How should a small protein grip a surface crowded with arginine and lysine? These side chains end in positive charges but have long hydrocarbon stems, so a partner can pair with their tips or lie against their sides. The problem arises on a patch of helix and loop in a Roseobacteraceae protein annotated as the type II secretory pathway pullulanase PulA.

The target, possibly a single domain: MILSPGRQYIFVHIPKTGGTSMALALEARAHRDDILIGDTPKARRRRPRAKALAERAQGRIWKHSTLADLDGALTAEEIAGMFCFCLVRNPWDRVVSYYHWLREQAFDHPAVTLAKAHDFAGFLRQGHTQATLRAWPYARYMRDAGGREHGHFLRLEQLDANMAPLVAHLGFRPEVPHENRSDRRTDHAGYYDAETRAIVAEVCAEDIARFGYRFGAQD

The starting 93-residue minibinder: SPFKAVDLNKGEGEIFDEDGNLLAKGKLEKKTKNSVVIPLDVKSDQKKDFPAREIQIFRNDEGTEAEIDLFDKDGELLYEKVVPAKKVADFFN

A model of the two together, with the target as the first chain:
């Protein structure tokens, strides 16, 4: 997450949606009052501000904080007065990225254990995996503690066009590199069979319907 | 851009250009364990050509690296440099 009082925006960093590239682009022009929440080199140097925010907030202040986590540090009215935004991604792409990322982790967590113990299809069949995906639609990250939804959902697949409201708000275009990084996969169809395709269609149904995502689509 | 000698002896100093002309006076305003804020009072005839109005210095928790940032009057980043923390130790003593 980035909280920018000086530019009146909140970037909500949803996991595995390209949010690291967006965070780096915003940090390249970090305002003097920007609160950088995460583990980038710049965020680590500005850690005291993130710690000060965490002392006021009722929720957990970390890289993937929701707007609800800001309760006590910001009011719903203050959040509503800011330009709130996140990146979203095709759920069939995102789940592949999530699986590969989990297999690279060394920390002790049930999701890491399951991703290392199973192939992709086996991982998706796990009740824990399905429960996690079902519990965290993209809109949940953008709700305040009172349940009100805020801001803009920028589709990663259409980022240049979807960035227009952000650019108008900022007065400049963040320089987000076109993704050449190994954690981005555009060929998700080869990972799925009919059953695992249907699992993601069910557990991510809200996000698929809301953003018009289709299996096998690159847009 | 060269930081030519903010001599912050006891939290005050002067900034000069490459020709030795006075650009600004810096005075340490805020100091925490890992951060310093230094407002700049820029000479009126230099304000157009020297837009910096504030220096901030951030030190990581490990005390290994520091970031020196220059901001304009609106808080926009003009310049950033990462240095070994030992180069800025005098600001935190």
């Amino acid at each position: 997450m980035i909280l920018s009082p000086g530019r009146q925006y909140i970037f909500v960093h949803i996991p595995k949606t390209g949010g690291t590239s967006m965070a780096l682009a915003l940090e390249a022009r970090a305002h003097r009052d920007d609160i950088l929440i995460g583990d980038t080199p710049k965020a680590r140097r500005r850690r005291p501000r993130a710690k000060a925010l965490a002392e006021r907030a009722q929720g957990r202040i970390w890289k993937h904080s929701t707007l609800a986590d800001l309760d006590g540090a910001l009011t719903a009215e203050e959040i509503a007065g800011m330009f709130c935004f996140c990146l979203v991604r095709n759920p069939w792409d995102r789940v592949v990225s999530y699986y590969h990322w989990l297999r690279e982790q060394a920390f002790d967590h049930p999701a890491v254990t399951l991703a290392k113990a199973h192939d992709f299809a086996g991982f998706l069949r796990q009740g824990h995996t399905q429960a996690t995906l079902r519990a965290w639609p993209y809109a949940r990250y953008m709700r305040d503690a009172g349940g009100r939804e805020h801001g803009h959902f920028l589709r990663l697949e259409q980022l240049d066009a979807n960035m227009a409201p952000l650019v108008a708000h900022l007065g400049f275009r963040p320089e987000v590199p076109h993704e050449n990084r190994s954690d981005r996969r555009t060929d998700h169809a080869g990972y799925y069979d009919a059953e695992t395709r249907a699992i993601v269609a069910e557990v991510c149904a809200e996000d698929i319907a809301r953003f018009g995502y289709r299996f096998g689509a690159q847009d | 851009s060269p930081f030519k000698a903010v001599d912050l002896n006891k939290g005050e100093g002067e900034i000069f250009d490459e020709d030795g002309n006075l650009l600004a006076k810096g005075k340490l305003e805020k100091k925490t364990k890992n951060s310093v804020v230094i407002p700049l009072d820029v000479k009126s005839d230099q304000k157009k050509d020297f837009p910096a109005r504030e220096i901030q210095i951030f030190r990581n928790d490990e005390g290994t690296e520091a970031e020196i940032d220059l901001f304009d009057k609106d808080g926009e980043l003009l310049y950033e440099k990462v240095v070994p923390a030992k180069k800025v130790a005098d600001f935190f003593n």

All structures and outcomes here are model predictions, untested by experiment. Each step mutates the best binder so far, called the reference.

Step 1 makes N34L and E76F in binder loops. Asn34 grazes the target's Pro48, and Glu76 forms salt bridges with its Arg7 and Arg29. Does this variant improve binding?

Prediction: No, it is a regression, and the starting design remains the reference. Leu34 rests on Pro48 and Phe76 on the target's Arg7 and His31, while the binder's Asp61 loses its pairing with target Lys51. The new packing, and some salt bridges gained elsewhere, apparently fail to repay the lost ones.

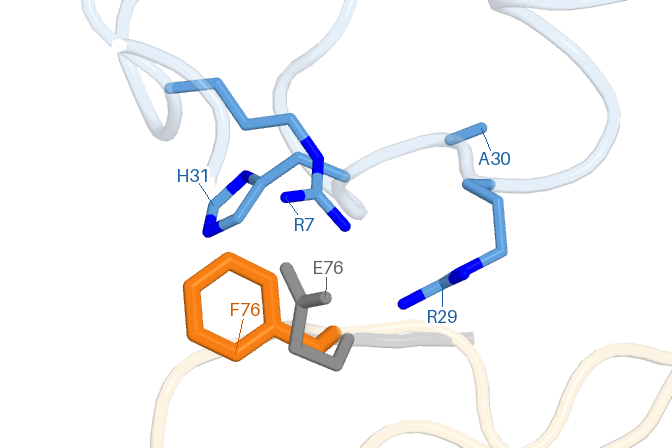
E76F near target Arg7, Arg29 and His31, with the old side chain gray, the new one orange and target residues blue. The close-ups each come from a single predicted structure, whose polar contacts are dashed; only those that persist from model to model count as bonds in the text.

Step 2 makes D7K and Q56D. The binder's Asp7 has no lasting target contact, while Gln56, on strand 6, hydrogen-bonds to target Arg49. Do these mutations leave binding intact?

Prediction: Yes, and they improve it, so both enter the reference. Asp56 forms a salt bridge with Arg49, and the binder's Phe71 gains contact with target His31. Lys7 stays clear of the target. Turning a neutral hydrogen bond into a charge pair is a plausible cause, though neither mutation is tried alone.

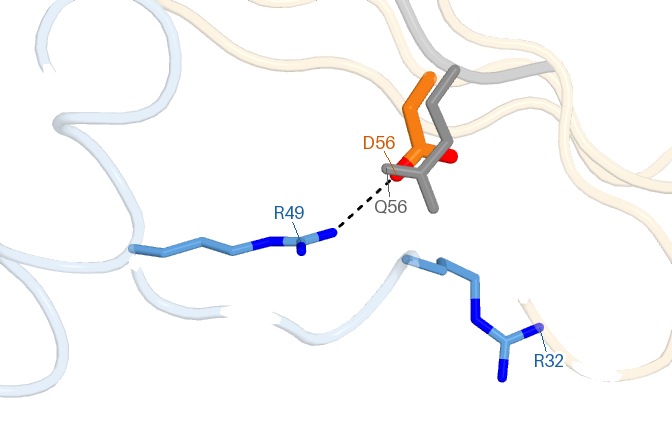
Q56D with target Arg32 and Arg49.

Step 3 makes L77K and V82M. The binder's loop residue Leu77 brushes target Ala28, Ala30 and Lys42, and Val82, on strand 8, leans on target Arg45. How do these mutations rate for binding?

Prediction: Very harmful, most likely, and neither is kept. Lys77 brings positive charge near the target's Lys42 and Arg46, Met82 hardly reaches Arg45, and the binder's Glu65 loses its salt bridge to that arginine. Repulsion may contribute, along with the loss of snug nonpolar side chains.

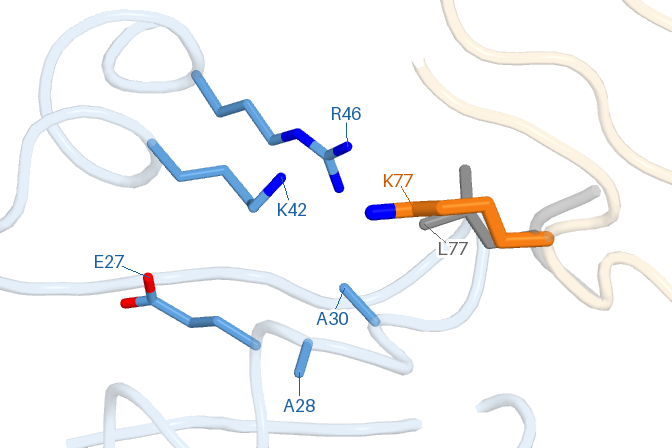
L77K among target Ala28, Ala30, Lys42 and Arg46.

Step 4 makes S35G, L77E and V82Q. The binder's Ser35 skims target Pro48, Leu77 again sits lightly by Lys42, and Val82 lies against Arg45. Would this variant bind better or worse than the reference?

Prediction: Far worse, so it is dropped. Glu77 does pair with target Lys42 and Arg46, and Gln82 still meets Arg45, but Gly35 loses touch. The binder's Phe58 comes away from Arg45 and Arg46, and Glu65 again loses Arg45. Either charge at position 77 has now fared badly, suggesting that leucine suits it better, although both variants also replace Val82.

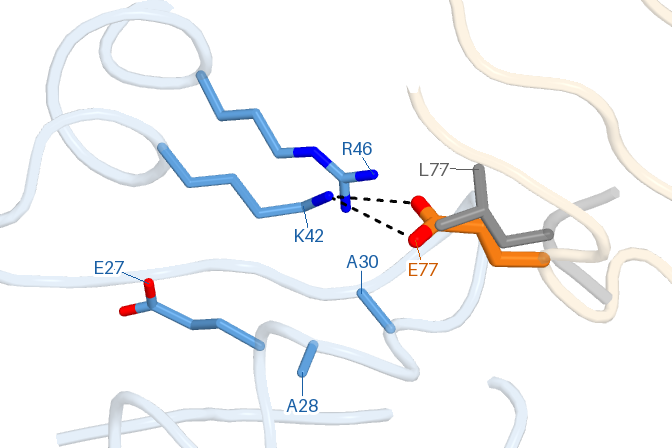
L77E among target Ala30, Lys42 and Arg46.

Step 5 makes S35M, N60Q and E80W. Ser35 is at the edge of target Pro48, the binder's Asn60 rests on Arg45, and Glu80, on strand 8, pairs with Lys42. Would this binder hold the target more firmly?

Prediction: No, less firmly, and the reference stands. Met35 lies against target Pro48 and Arg49, and Gln60 against Arg44 and Arg45, but Trp80 makes only glancing contacts. Losing the acid at position 80 may outweigh the added packing, even though the binder's Asp69 picks up Lys42.

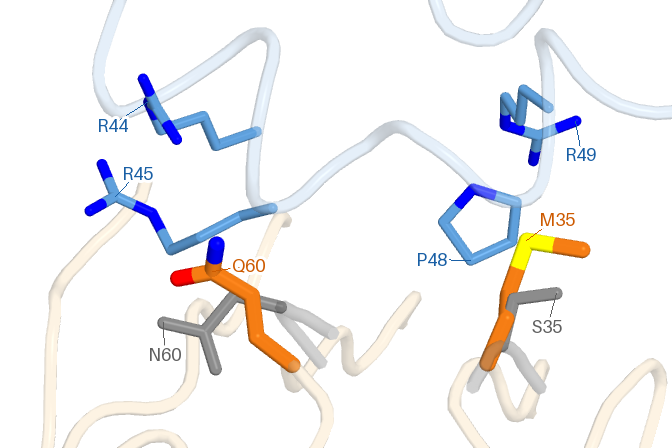
N60Q and S35M beside target Arg44, Arg45, Pro48 and Arg49.

Step 6 makes D69Y and F71M on strand 7. Asp69 forms a salt bridge with target Arg46, and Phe71 lies against His31 and Arg32. Do these mutations help or hurt binding?

Prediction: They hurt badly and are discarded. The binder docks differently, with Tyr69 against target Pro48 and Lys51, and Met71 against Pro48. The original acid and ring probably help fix its orientation, but their contributions cannot be separated.

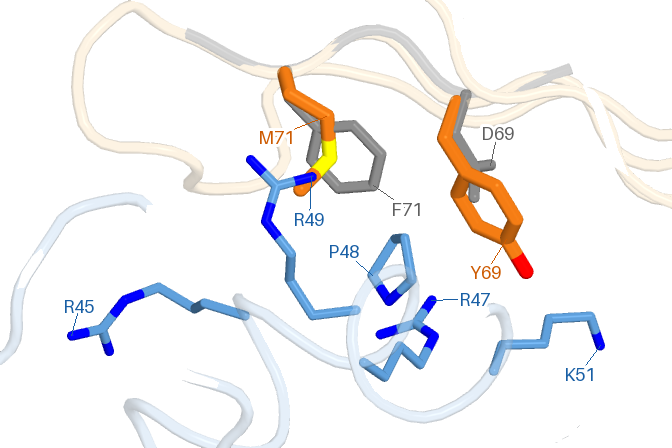
F71M and D69Y near target Pro48 and Lys51, with the old binder superposed on the new pose.

Step 7 makes N60Y and E67Y. Asn60 touches target Arg45, while Glu67, on strand 7, both lies along and pairs with Lys42 and Arg45. Is this an improvement in binding?

Prediction: No, a large regression, and the reference is unchanged. No reliable docking emerges, so there are no new contacts to read. A likely explanation is that tyrosine cannot offset the neighboring positive charges as Glu67 does, though bulk at position 60 could also matter.

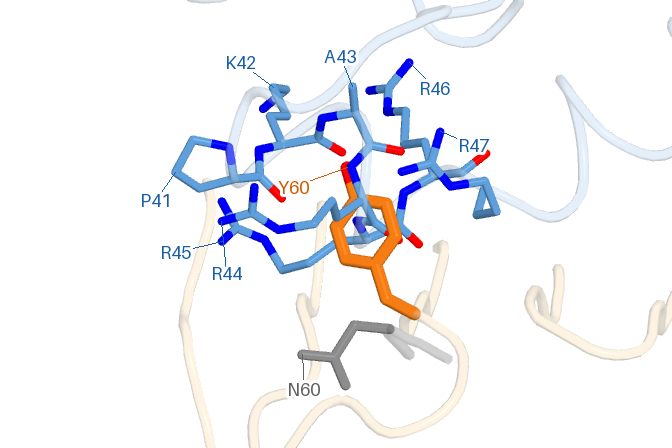
N60Y near target Arg44, Arg45 and Arg46, with the variant overlaid on the earlier pose.

Step 8 makes T32S, F58W and D74N. The binder's Thr32 grazes target Pro48, Phe58 on strand 6 lies against Arg45, Arg46 and Arg49, and Asp74 has a backbone hydrogen bond with His31. Does binding survive these mutations?

Prediction: Yes, and it improves, making this the new reference. Each new residue keeps its predecessor's partners, so the contacts alone do not explain the gain. Tryptophan's broader ring may cover the arginines better and offer stronger cation–π attraction, but it is not tested alone.

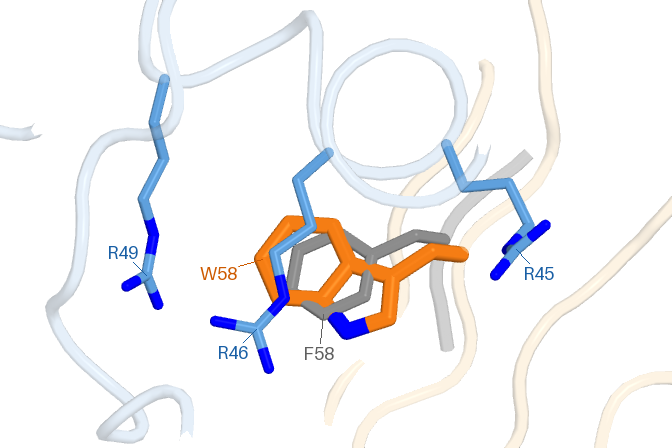
F58W against target Arg45, Arg46 and Arg49.

Step 9 makes V6I, G63K and E65D. The binder's Val6 and Gly63 have no persistent target contact, and Glu65, on strand 7, pairs with target Arg45. How should their effect on binding be rated?

Prediction: Beneficial, most likely, and all are carried forward. Ile6 and Lys63 remain off the interface, and Asp65 keeps the salt bridge. The binder's Glu67 gains packing against Arg45 as Asn60 and Val82 lose it. The shorter acid might position that arginine more favorably, but the cause is unclear.

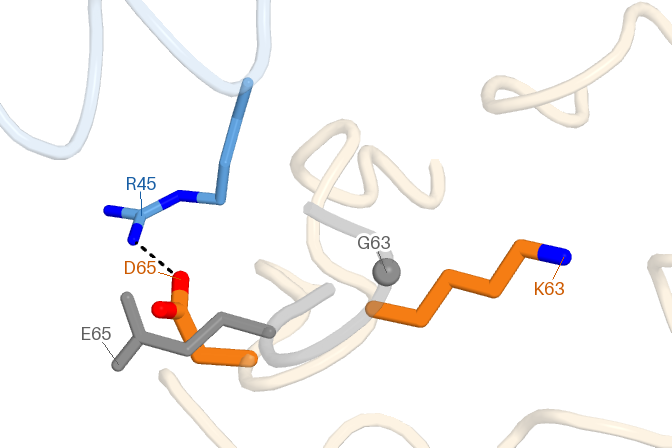
E65D and G63K with target Arg45.

Step 10 makes E67R and L77K. Glu67 holds target Lys42 and Arg45, and Leu77 now rests on target Arg29. Would binding be better or worse?

Prediction: Much worse than the reference, which stays. The model finds no dependable pose. Both mutations aim positive charge at a positive surface, so repulsion is a reasonable inference, on top of the loss of Glu67's salt bridges.

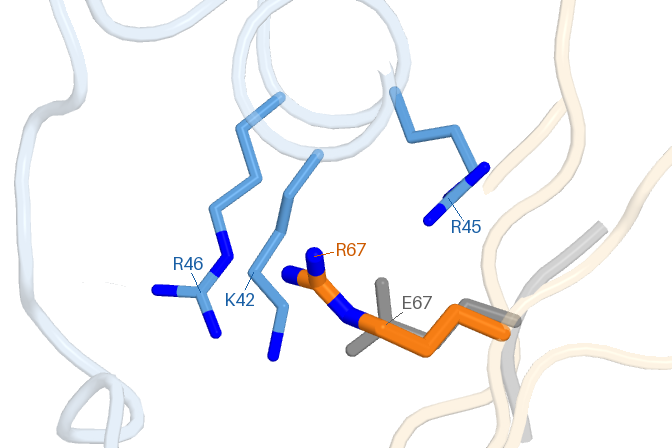
E67R by target Lys42, Arg45 and Arg46, with the variant placed in the earlier pose.

Step 11 makes E67K and F71Y. Glu67 pairs with target Lys42 and Arg45, and Phe71 covers His31 and Arg32. Would the binder grip more firmly?

Prediction: No, far less firmly, and neither mutation is kept. The docking is again uncertain. Adding a hydroxyl to Phe71 is the milder change, so suspicion falls on position 67, where tyrosine, arginine and lysine have each accompanied the loss of a clear pose.

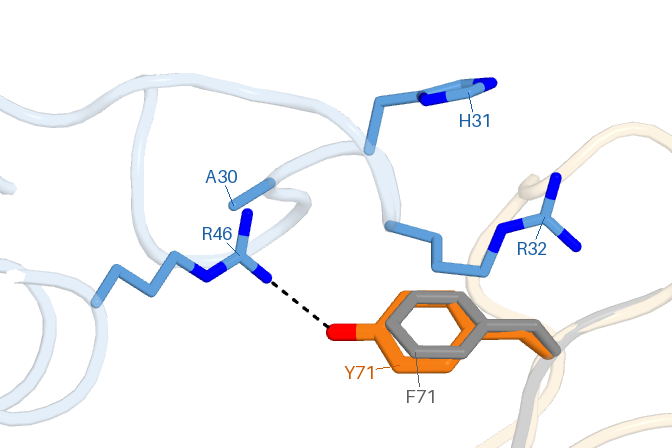
F71Y near target His31, Arg32 and Arg46.

Step 12 makes W58E, K63G and D65E, the latter two restoring earlier residues. Trp58 lies against target Arg45, Arg46 and Arg49, Lys63 is off the interface, and Asp65 pairs with Arg45. Does this help or hurt binding?

Prediction: It hurts greatly, and the reference holds. Glu58 forms salt bridges with Arg46 and Arg49, Glu65 keeps Arg45, and Gly63 makes no steady contact. The reversions may cost something, but the result suggests that charge pairing cannot replace a broad ring at position 58.

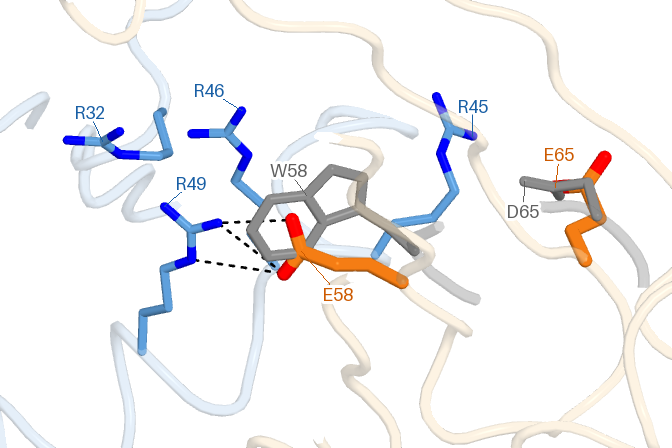
W58E and D65E with target Arg45, Arg46 and Arg49.

Step 13 makes G75Q, E80R and V82A. The binder's loop residue Gly75 hydrogen-bonds to target Arg32, backbone to backbone. Glu80 pairs with Lys42, and Val82 now only brushes Arg45. Does this variant bind better?

Prediction: No, it regresses sharply and is set aside, with no trustworthy pose. Arg80 would face Lys42 with like charge, and a side chain at position 75 may disturb a loop shape that glycine permits.

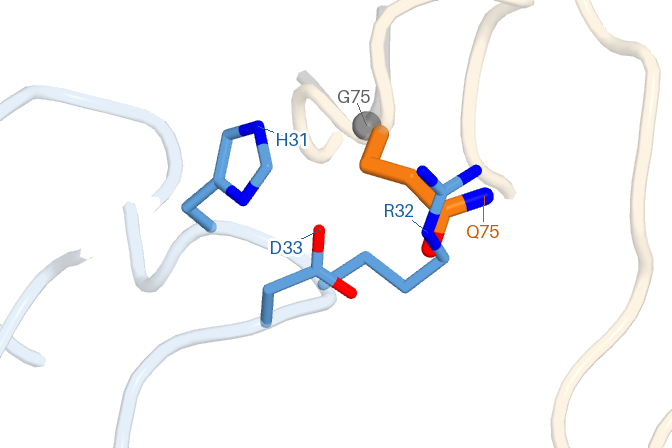
G75Q beside target His31, Arg32 and Asp33, with the variant overlaid on the earlier pose.

Step 14 makes D56E, D72N and E80Q. The binder's Asp56, no longer paired with Arg49, now grazes target Arg32, as does Asp72. Glu80 pairs with Lys42. Is binding left intact?

Prediction: No, it is impaired, and the reference is retained. Glu56 settles against Arg32, Asn72 stays marginal, and Gln80 keeps only a neutral hydrogen bond to Lys42. The binder's Glu76 also loses target Arg7. Reduced charge pairing is the likely cost.

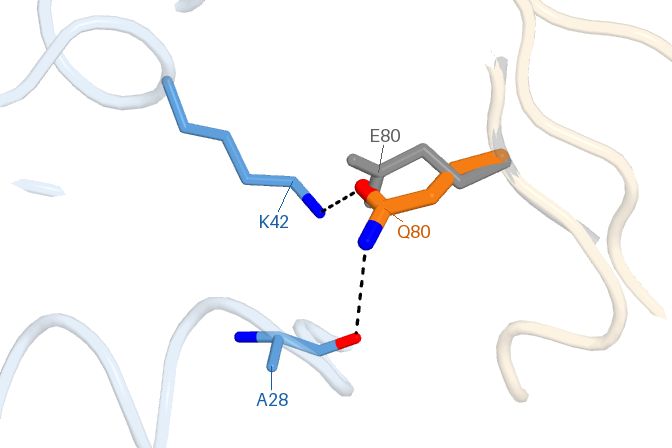
E80Q with target Ala28 and Lys42.

Step 15 makes E54K, E76D and E80Q. The binder's Glu54, on strand 6, pairs with target Arg32, Glu76 with Arg7, and Glu80 with Lys42. How does this combination rate for binding?

Prediction: Severely harmful, most likely, and it is not kept. No convincing docking is found. Reversing one acid, shortening another and neutralizing a third plausibly weakens anchors across the site, with no single mutation identifiable as the cause.

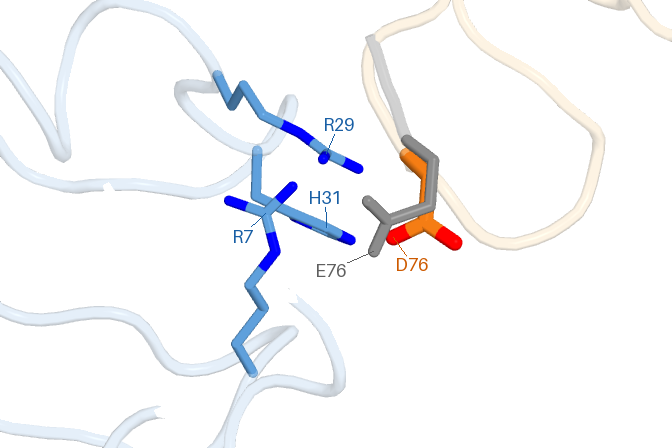
E76D near target Arg7, Arg29 and His31, with the variant placed in the earlier pose.

The best design is therefore that of step 9, carrying V6I, D7K, T32S, Q56D, F58W, G63K, E65D and D74N. It is predicted to bind far better than the starting design, through a confidently modelled interface.

Its sequence: SPFKAIKLNKGEGEIFDEDGNLLAKGKLEKKSKNSVVIPLDVKSDQKKDFPAREIDIWRNDEKTDAEIDLFDKNGELLYEKVVPAKKVADFFN

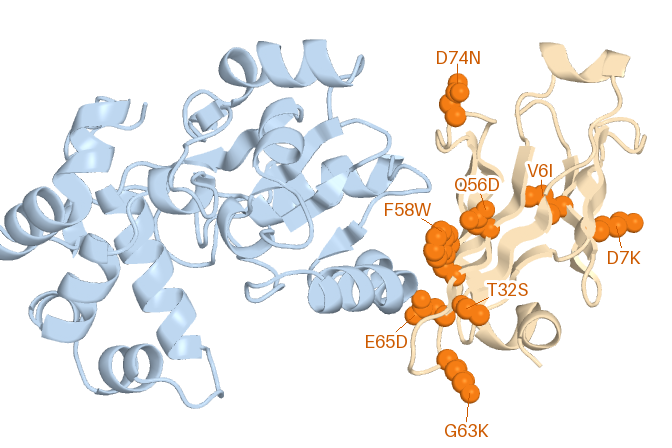
The final complex, with the target pale blue, the binder pale orange and side chains that differ from the start as orange spheres.

For this target, the predictions favor a sheet of acids surrounding well-placed rings. The binder's Glu67 appears central, holding target Lys42 and Arg45. Around it, Asp65 pairs with Arg45, Asp69 with Arg46, Glu80 with Lys42, Glu54 with Arg32 and Glu76 with Arg7. Position 58 favors a large aromatic against Arg45, Arg46 and Arg49, and Phe71 suits His31 and Arg32. In the adjoining binder loop, Asn74 and Gly75 supply backbone hydrogen bonds to those same target residues, while nonpolar Leu77 rests on Arg29.

The predictions disfavor reversing or neutralizing the paired acids, trading them for bulky rings, or putting a charge at position 58 or 77, even one that forms salt bridges. Lysine appears tolerated away from the interface, at binder positions 7 and 63. Because every step combines mutations, these preferences are inferences, best supported where a pattern recurs, as with the glutamates at positions 67 and 80.